This site on an antibiotic biosynthesis monooxygenase from Frankiaceae mixes nonpolar side chains from helices and strands with a proline-containing loop and a nearby glutamate. A binder has to cover the greasy surface while leaving the polar groups, backbone included, paired with either itself or water. The binder here is an antibody Fv, and all the structures and binding outcomes below are computed, not measured.

Target sequence: MSVTVIVKFVVDPTMFGEAHRERAAEFAAVSSDGKAQGCLHHRFVAGEDHVLAVDEWESVEAFQNFFANQTEIPGLMQAAGVSAPPEVSVYQSLNSADSF

Starting Fv: VH: EVKLHQSGAELVNPGASVKISCKAPGYILKKHYIEWVKQRPGHGLEWIGEIWPFVGKKNYNEKFKDKATFTADTSSNTAYMQLSSLTSDDSAVYYCAKQYFDYWGQGTTVTVSS VL: DIELTQSPSSMYASLGERVTITCKASQDVKIWMNWFQQKPGKSPKTLIYHTNKLADGVPSRFSGSGSGQDYSLIISSLEFEDMGIYYCLQLNWYSSTFGGGTKLELK

Numbering is sequential along each chain. Binder residues carry VH or VL, and unprefixed residues belong to the target. Each variant is built on and compared with the baseline, the best design so far, and its edits are kept only if it improves on that design.

The first variant pairs VH F54Y with VL W93Y. The phenylalanine lies against V60, F63, Q64 and V90, while the tryptophan spans F9, I73, P74, M77, Q78 and the loop from V82 to P86. The pair is predicted to diminish binding sharply. No reliable pose emerges, so a poorly accommodated hydroxyl and lost indole surface are only possible explanations.

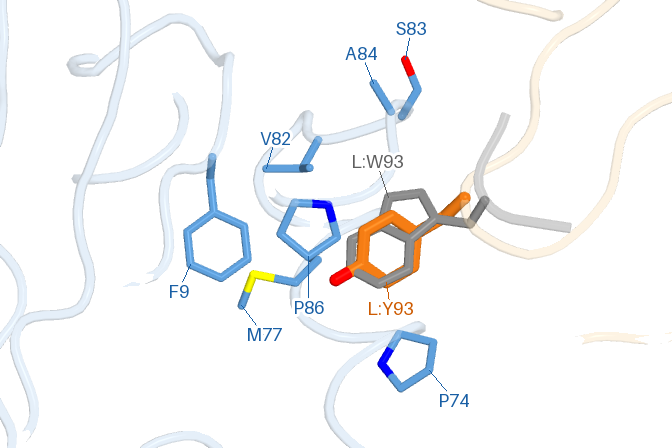
VL W93Y near F9, P74, M77 and P86, with the old side chain gray, the new one orange and target residues blue. Throughout, dashed lines are the polar contacts of just the one model drawn; the discussion ignores those that don't recur across predictions.

Next comes VH Y33S/Y100I with VL H50F. VH Y33 rests on P85, VH Y100 hydrogen-bonds to that proline's backbone, and VL H50 grazes V10. Predicted binding falls steeply. The new contacts are uncertain, but aromatic rings pack well on proline, and serine may leave P85 uncovered.

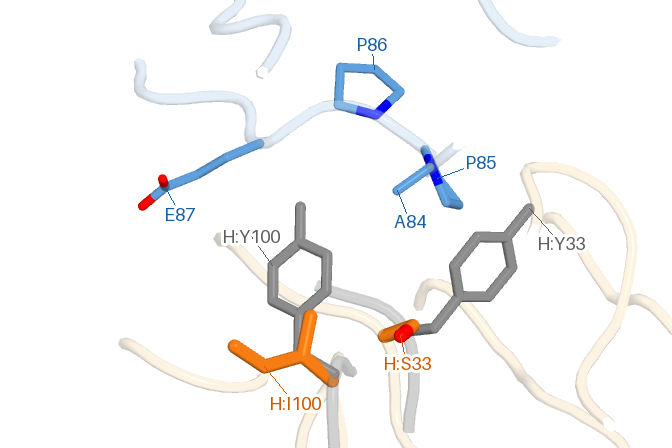
VH Y33S/Y100I overlaid on the baseline pose, beside A84 through E87.

VH Q99P with VL Y94I replaces a glutamine bonded to the P85 backbone and a tyrosine lying on P74. This is predicted to diminish binding greatly. With no dependable structure, the loss cannot be assigned to either edit.

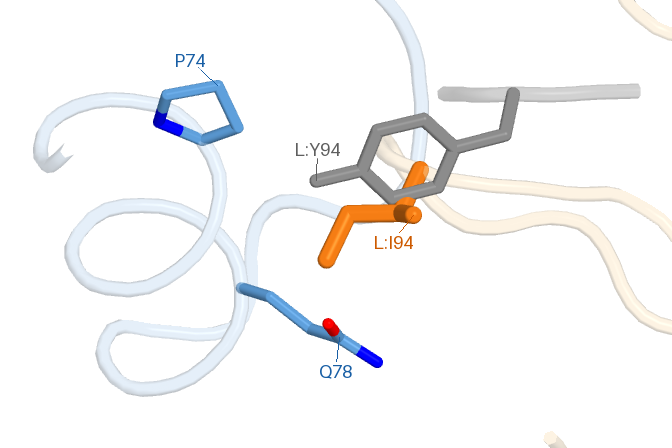
VL Y94I beside P74 and Q78.

In VH K30G/V55A with VL Y94F, the original lysine brushes V88, the valine contacts F67 and A68, and the tyrosine meets P74. Modelled binding is much diminished. The pose is unresolved, though alanine may be too short to cover that part of the helix.

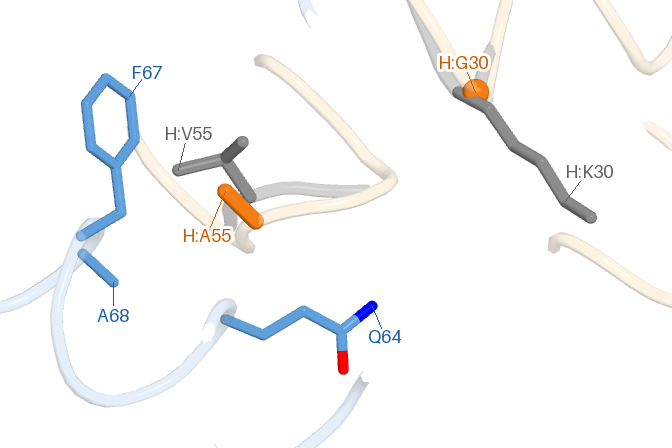
VH K30G/V55A with Q64, F67 and A68.

VH Y33F with VL K53Y/N92T changes the ring on P85, a lysine with no lasting contact, and an asparagine skimming S83 and P85. A large drop in binding is predicted, without a trustworthy pose. Keeping a ring at VH 33 is apparently not enough in this combination.

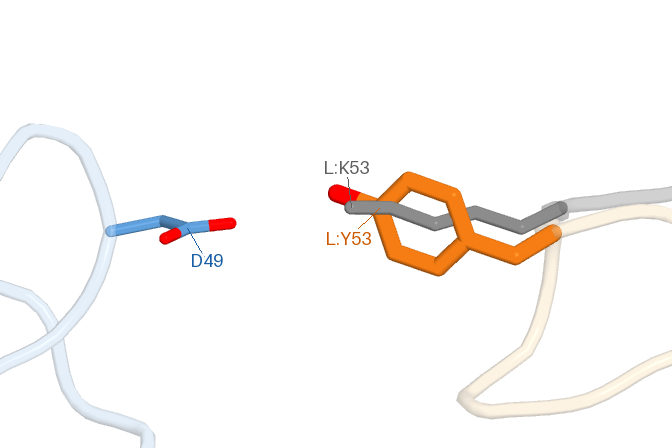
VL K53Y near D49, overlaid on the baseline pose.

VH F54L with VL Y94F alters the side chains on the V60/F63/V90 patch and on P74. Together they are predicted to diminish binding strongly. Leucine might fill the patch less well than a flat ring, but there is no firm structure to check.

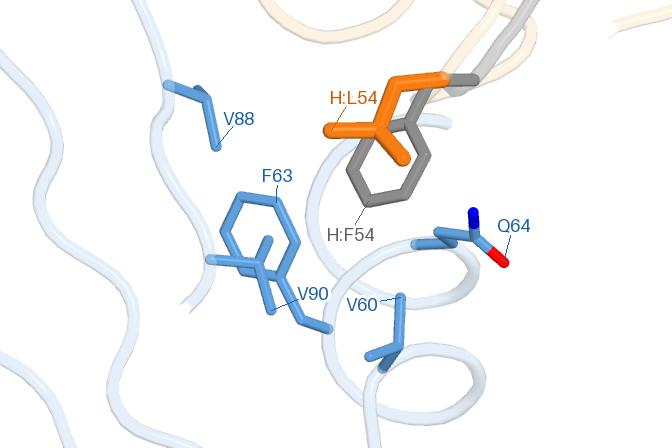
VH F54L among V60, F63, Q64, V88 and V90.

VH H32Y/K58T/Y100P replaces a histidine against E87, a lysine without a regular partner, and the tyrosine bonded to the P85 backbone. Computed binding is far weaker. No clear pose is available to say which edit is responsible.

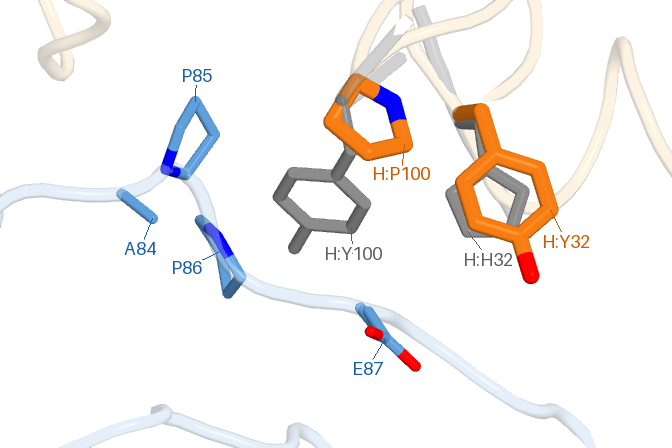
VH H32Y/Y100P beside A84 through E87.

VH W52V with VL H50V puts valines in place of the tryptophan on F67 and V88 and the histidine near V10. The prediction is heavily diminished binding, with the geometry unsettled. Short, beta-branched valine may fail to reach F67, although the VL edit could also matter.

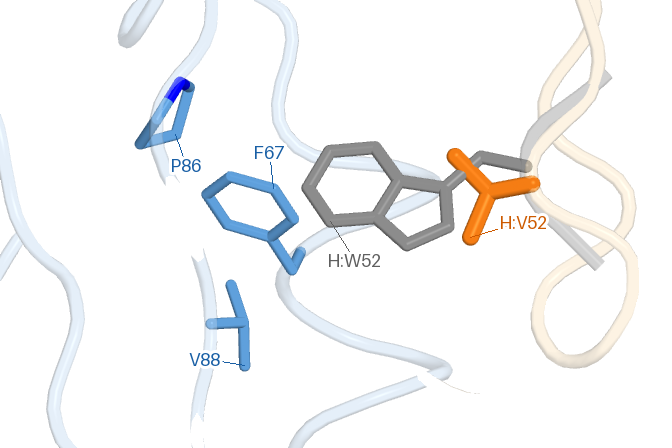
VH W52V overlaid on the baseline pose, with F67, P86 and V88.

VH Y33N with VL H50W/K53T revisits the P85 contact, the light touch on V10 and the unengaged VL lysine. It is predicted to diminish binding severely. Lost proline packing or crowding by the new indole would be plausible, but the pose is too uncertain to tell.

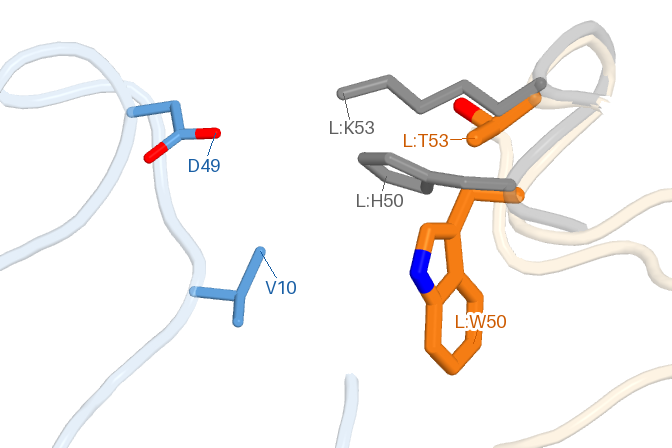
VL H50W/K53T overlaid on the baseline pose, near V10 and D49.

VH Y33R/K57G with VL K53H changes the same tyrosine and VL lysine, plus VH K57, which leans on A68 and bonds to its backbone. Expected binding drops a long way. No pose is secure, but glycine has no side chain to offer A68, which may contribute.

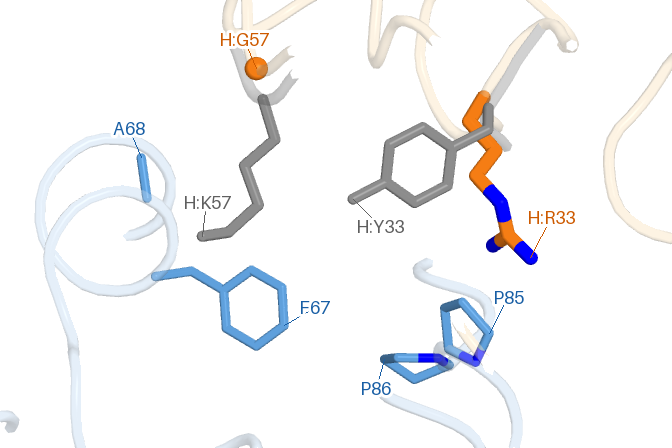
VH Y33R/K57G overlaid on the baseline pose, with F67, A68, P85 and P86.

VH F54S/V55M/Y100T edits the neighbors covering the helix from V60 to A68, along with a partner of the P85 backbone. The set is predicted to diminish binding markedly. Its contacts are unknown, though small, polar serine seems a poor match for the nonpolar patch.

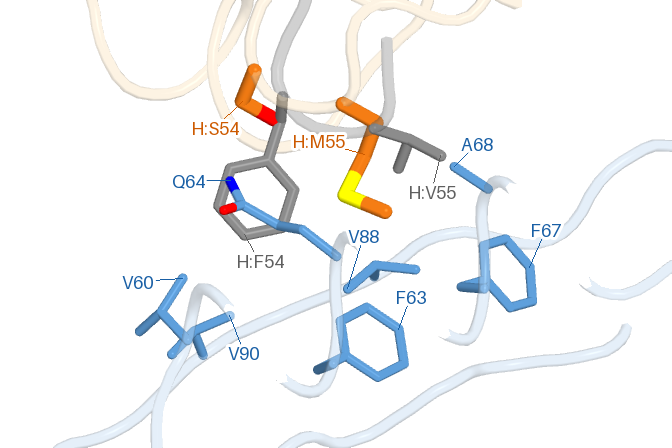
VH F54S/V55M overlaid on the baseline pose, facing V60, F63, F67, A68 and V90.

VH Y100D with VL Y94R puts charges where tyrosines meet the P85 backbone and P74. Predicted binding suffers badly, and no convincing pose results. Aspartate could repel E87, and arginine could be costly to bury against proline.

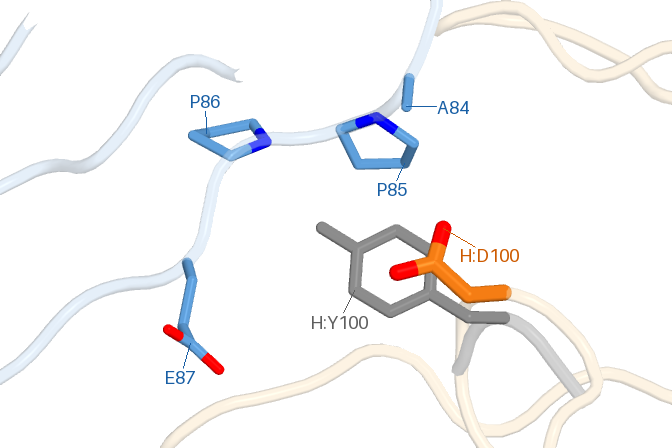
VH Y100D near A84 through E87.

VH Y33W/F54M enlarges the ring on P85 and swaps the ring on V60 and F63 for a flexible chain. This is predicted to diminish binding substantially. A shape mismatch at either position is possible, though no reliable structure shows one.

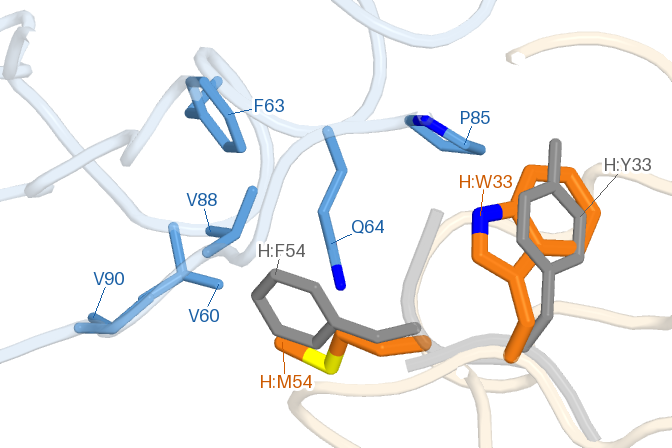
VH Y33W/F54M overlaid on the baseline pose, with V60, F63, P85 and V90.

VH H32Y/F54M/K57F changes the residues on E87, the V60 patch and A68, respectively. Modelled binding ends up far below the baseline. The pose is unclear, but a phenyl ring cannot reproduce lysine's hydrogen bond, and methionine may again fit poorly.

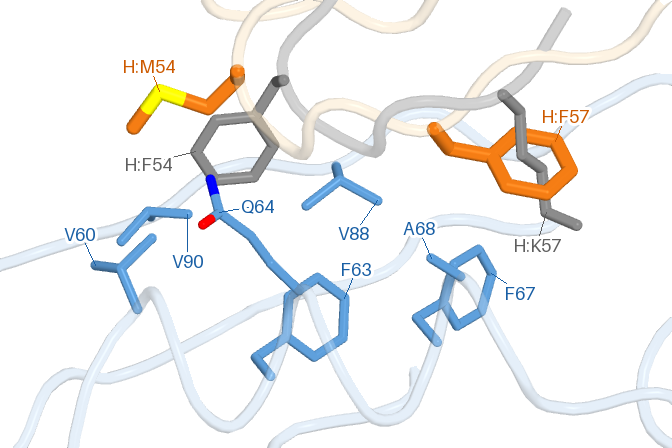
VH F54M/K57F with V60, F63, Q64, F67 and A68.

VH F54Y returns with VL K53A/N92Y, so the ring on the V60 patch changes alongside residues with little or no target contact. The variant is predicted to diminish binding greatly and has no settled pose. Both variants containing VH F54Y fare poorly, suggesting that the hydroxyl is unwelcome, though neither isolates it.

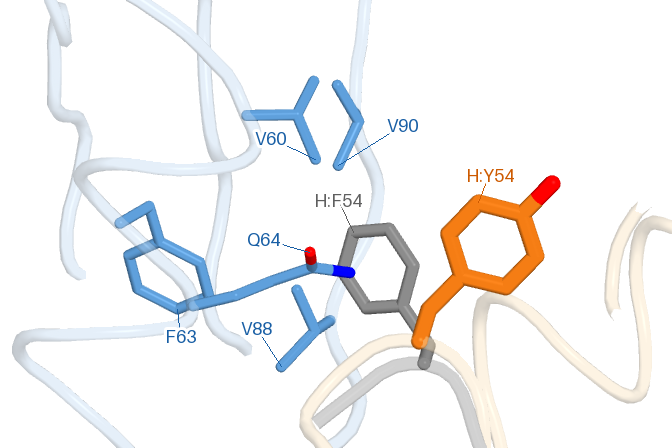
VH F54Y among V60, F63, Q64, V88 and V90.

VH W52L with VL L91I/Y94L, still on the starting design, replaces the tryptophan on F67 and V88, a leucine with no stable contact, and the tyrosine on P74. It is predicted to boost binding greatly and becomes the baseline.

VH L52 retains F67, VL L94 retains P74, and VL I91 meets A84 while its backbone bonds to S83. Elsewhere, VH V55 gains Q64, VH K57 bonds to the Q70 backbone, and VH Y100 trades its P85 bond for packing on A84. VH F54 loses its packing on Q64, and VL W93 its bond to V82. Leucines may let the loops settle differently while preserving nonpolar cover, but the credit belongs to the whole set.

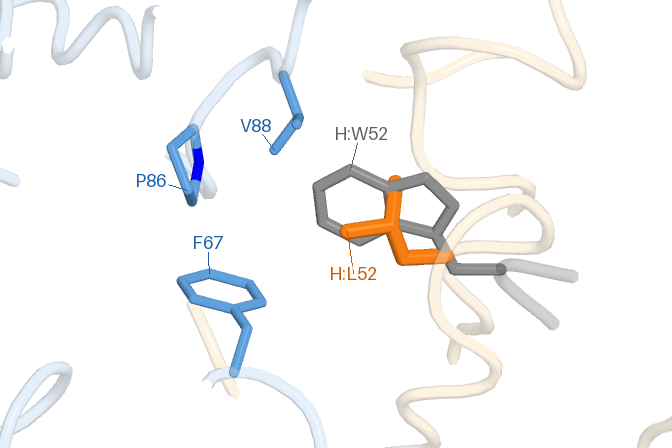
VH W52L beside F67, P86 and V88.

VH K31R/H32Y follows. In this baseline the lysine pairs backbone to backbone with V88, and the histidine lies against E87. The edits are predicted to boost binding, and both are kept. The same contacts persist, so they do not explain the gain. VH H32Y also appears in earlier losing variants, which suggests that its context matters.

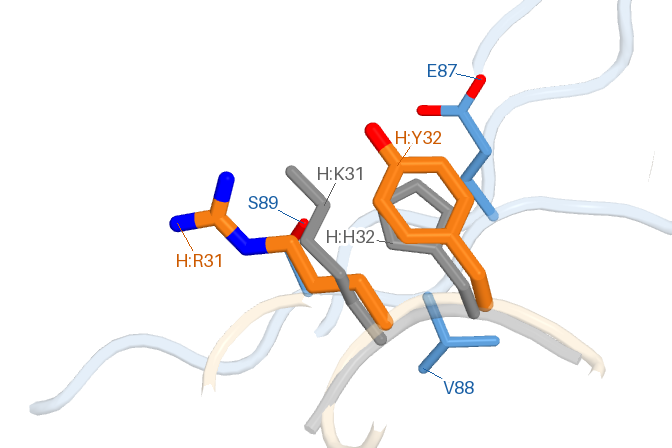
VH K31R/H32Y along E87, V88 and S89.

In VH Q99A/Y100P with VL K30N, the outgoing glutamine bonds to the P85 and P86 backbone, the tyrosine contacts V10, A84 and E87 and bonds to the last, and the lysine just reaches Q78. Predicted binding gets a boost, and these edits are carried forward too.

VH A99 and VH P100 only skim P85 and A84, respectively, while VL N30 sits against G81 and bonds to S83 through its own backbone. VH F54 loses V88, and VL Q90 loses a bond to S83. The new VL contacts or a stiffer CDR-H3 may outweigh those losses, but the contacts alone do not settle it.

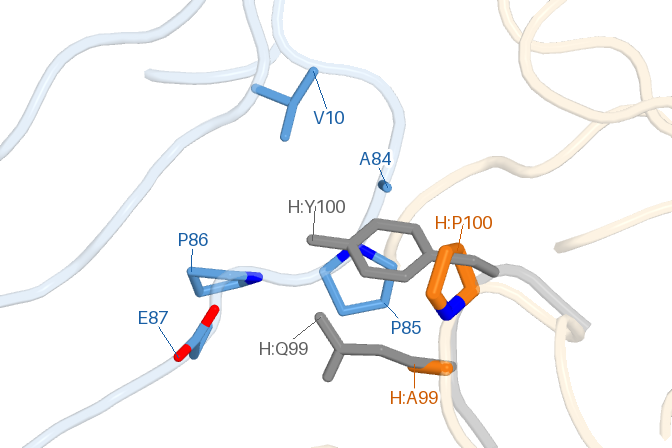
VH Q99A/Y100P with V10 and A84 through E87.

That design is the overall best. It carries VH K31R/H32Y/W52L/Q99A/Y100P and VL K30N/L91I/Y94L, which together are predicted to boost binding far above the start.

Final Fv: VH: EVKLHQSGAELVNPGASVKISCKAPGYILKRYYIEWVKQRPGHGLEWIGEILPFVGKKNYNEKFKDKATFTADTSSNTAYMQLSSLTSDDSAVYYCAKAPFDYWGQGTTVTVSS VL: DIELTQSPSSMYASLGERVTITCKASQDVNIWMNWFQQKPGKSPKTLIYHTNKLADGVPSRFSGSGSGQDYSLIISSLEFEDMGIYYCLQINWLSSTFGGGTKLELK

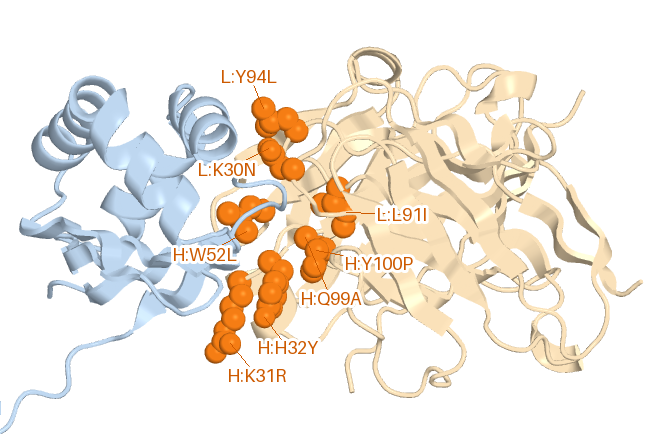
The final complex, with the target pale blue, the binder pale orange and side chains that differ from the start as orange spheres.

For this target, the predictions favor keeping the aromatic anchors: VL W93 across F9, F67, I73, P74, M77, P85 and P86, VH F54 on V60, Q64 and V90, and VH Y33 on the loop prolines. VL W32, never edited, covers V10 and A84. Around these, they favor medium aliphatic side chains, with VH L52 and VH V55 on F67, VL L94 on P74 and VL I91 on A84.

The favored polar contacts mostly involve backbone: VH K57 reaches the main chain of A68 and Q70, VH R31 pairs with V88, and VL N30 and VL W93 bond to S83. VH Y32 suits the spot against E87, and CDR-H3 can be as small as alanine and proline, at least alongside VL N30.

The predictions argue against replacing VL W93, VH F54 or VH Y33, even with another aromatic. They also disfavor removing VH K57, shrinking VH 52 to valine or VH 55 to alanine, and placing charges at VH 100 and VL 94. Since every variant combines edits, each of these single-position preferences remains an inference.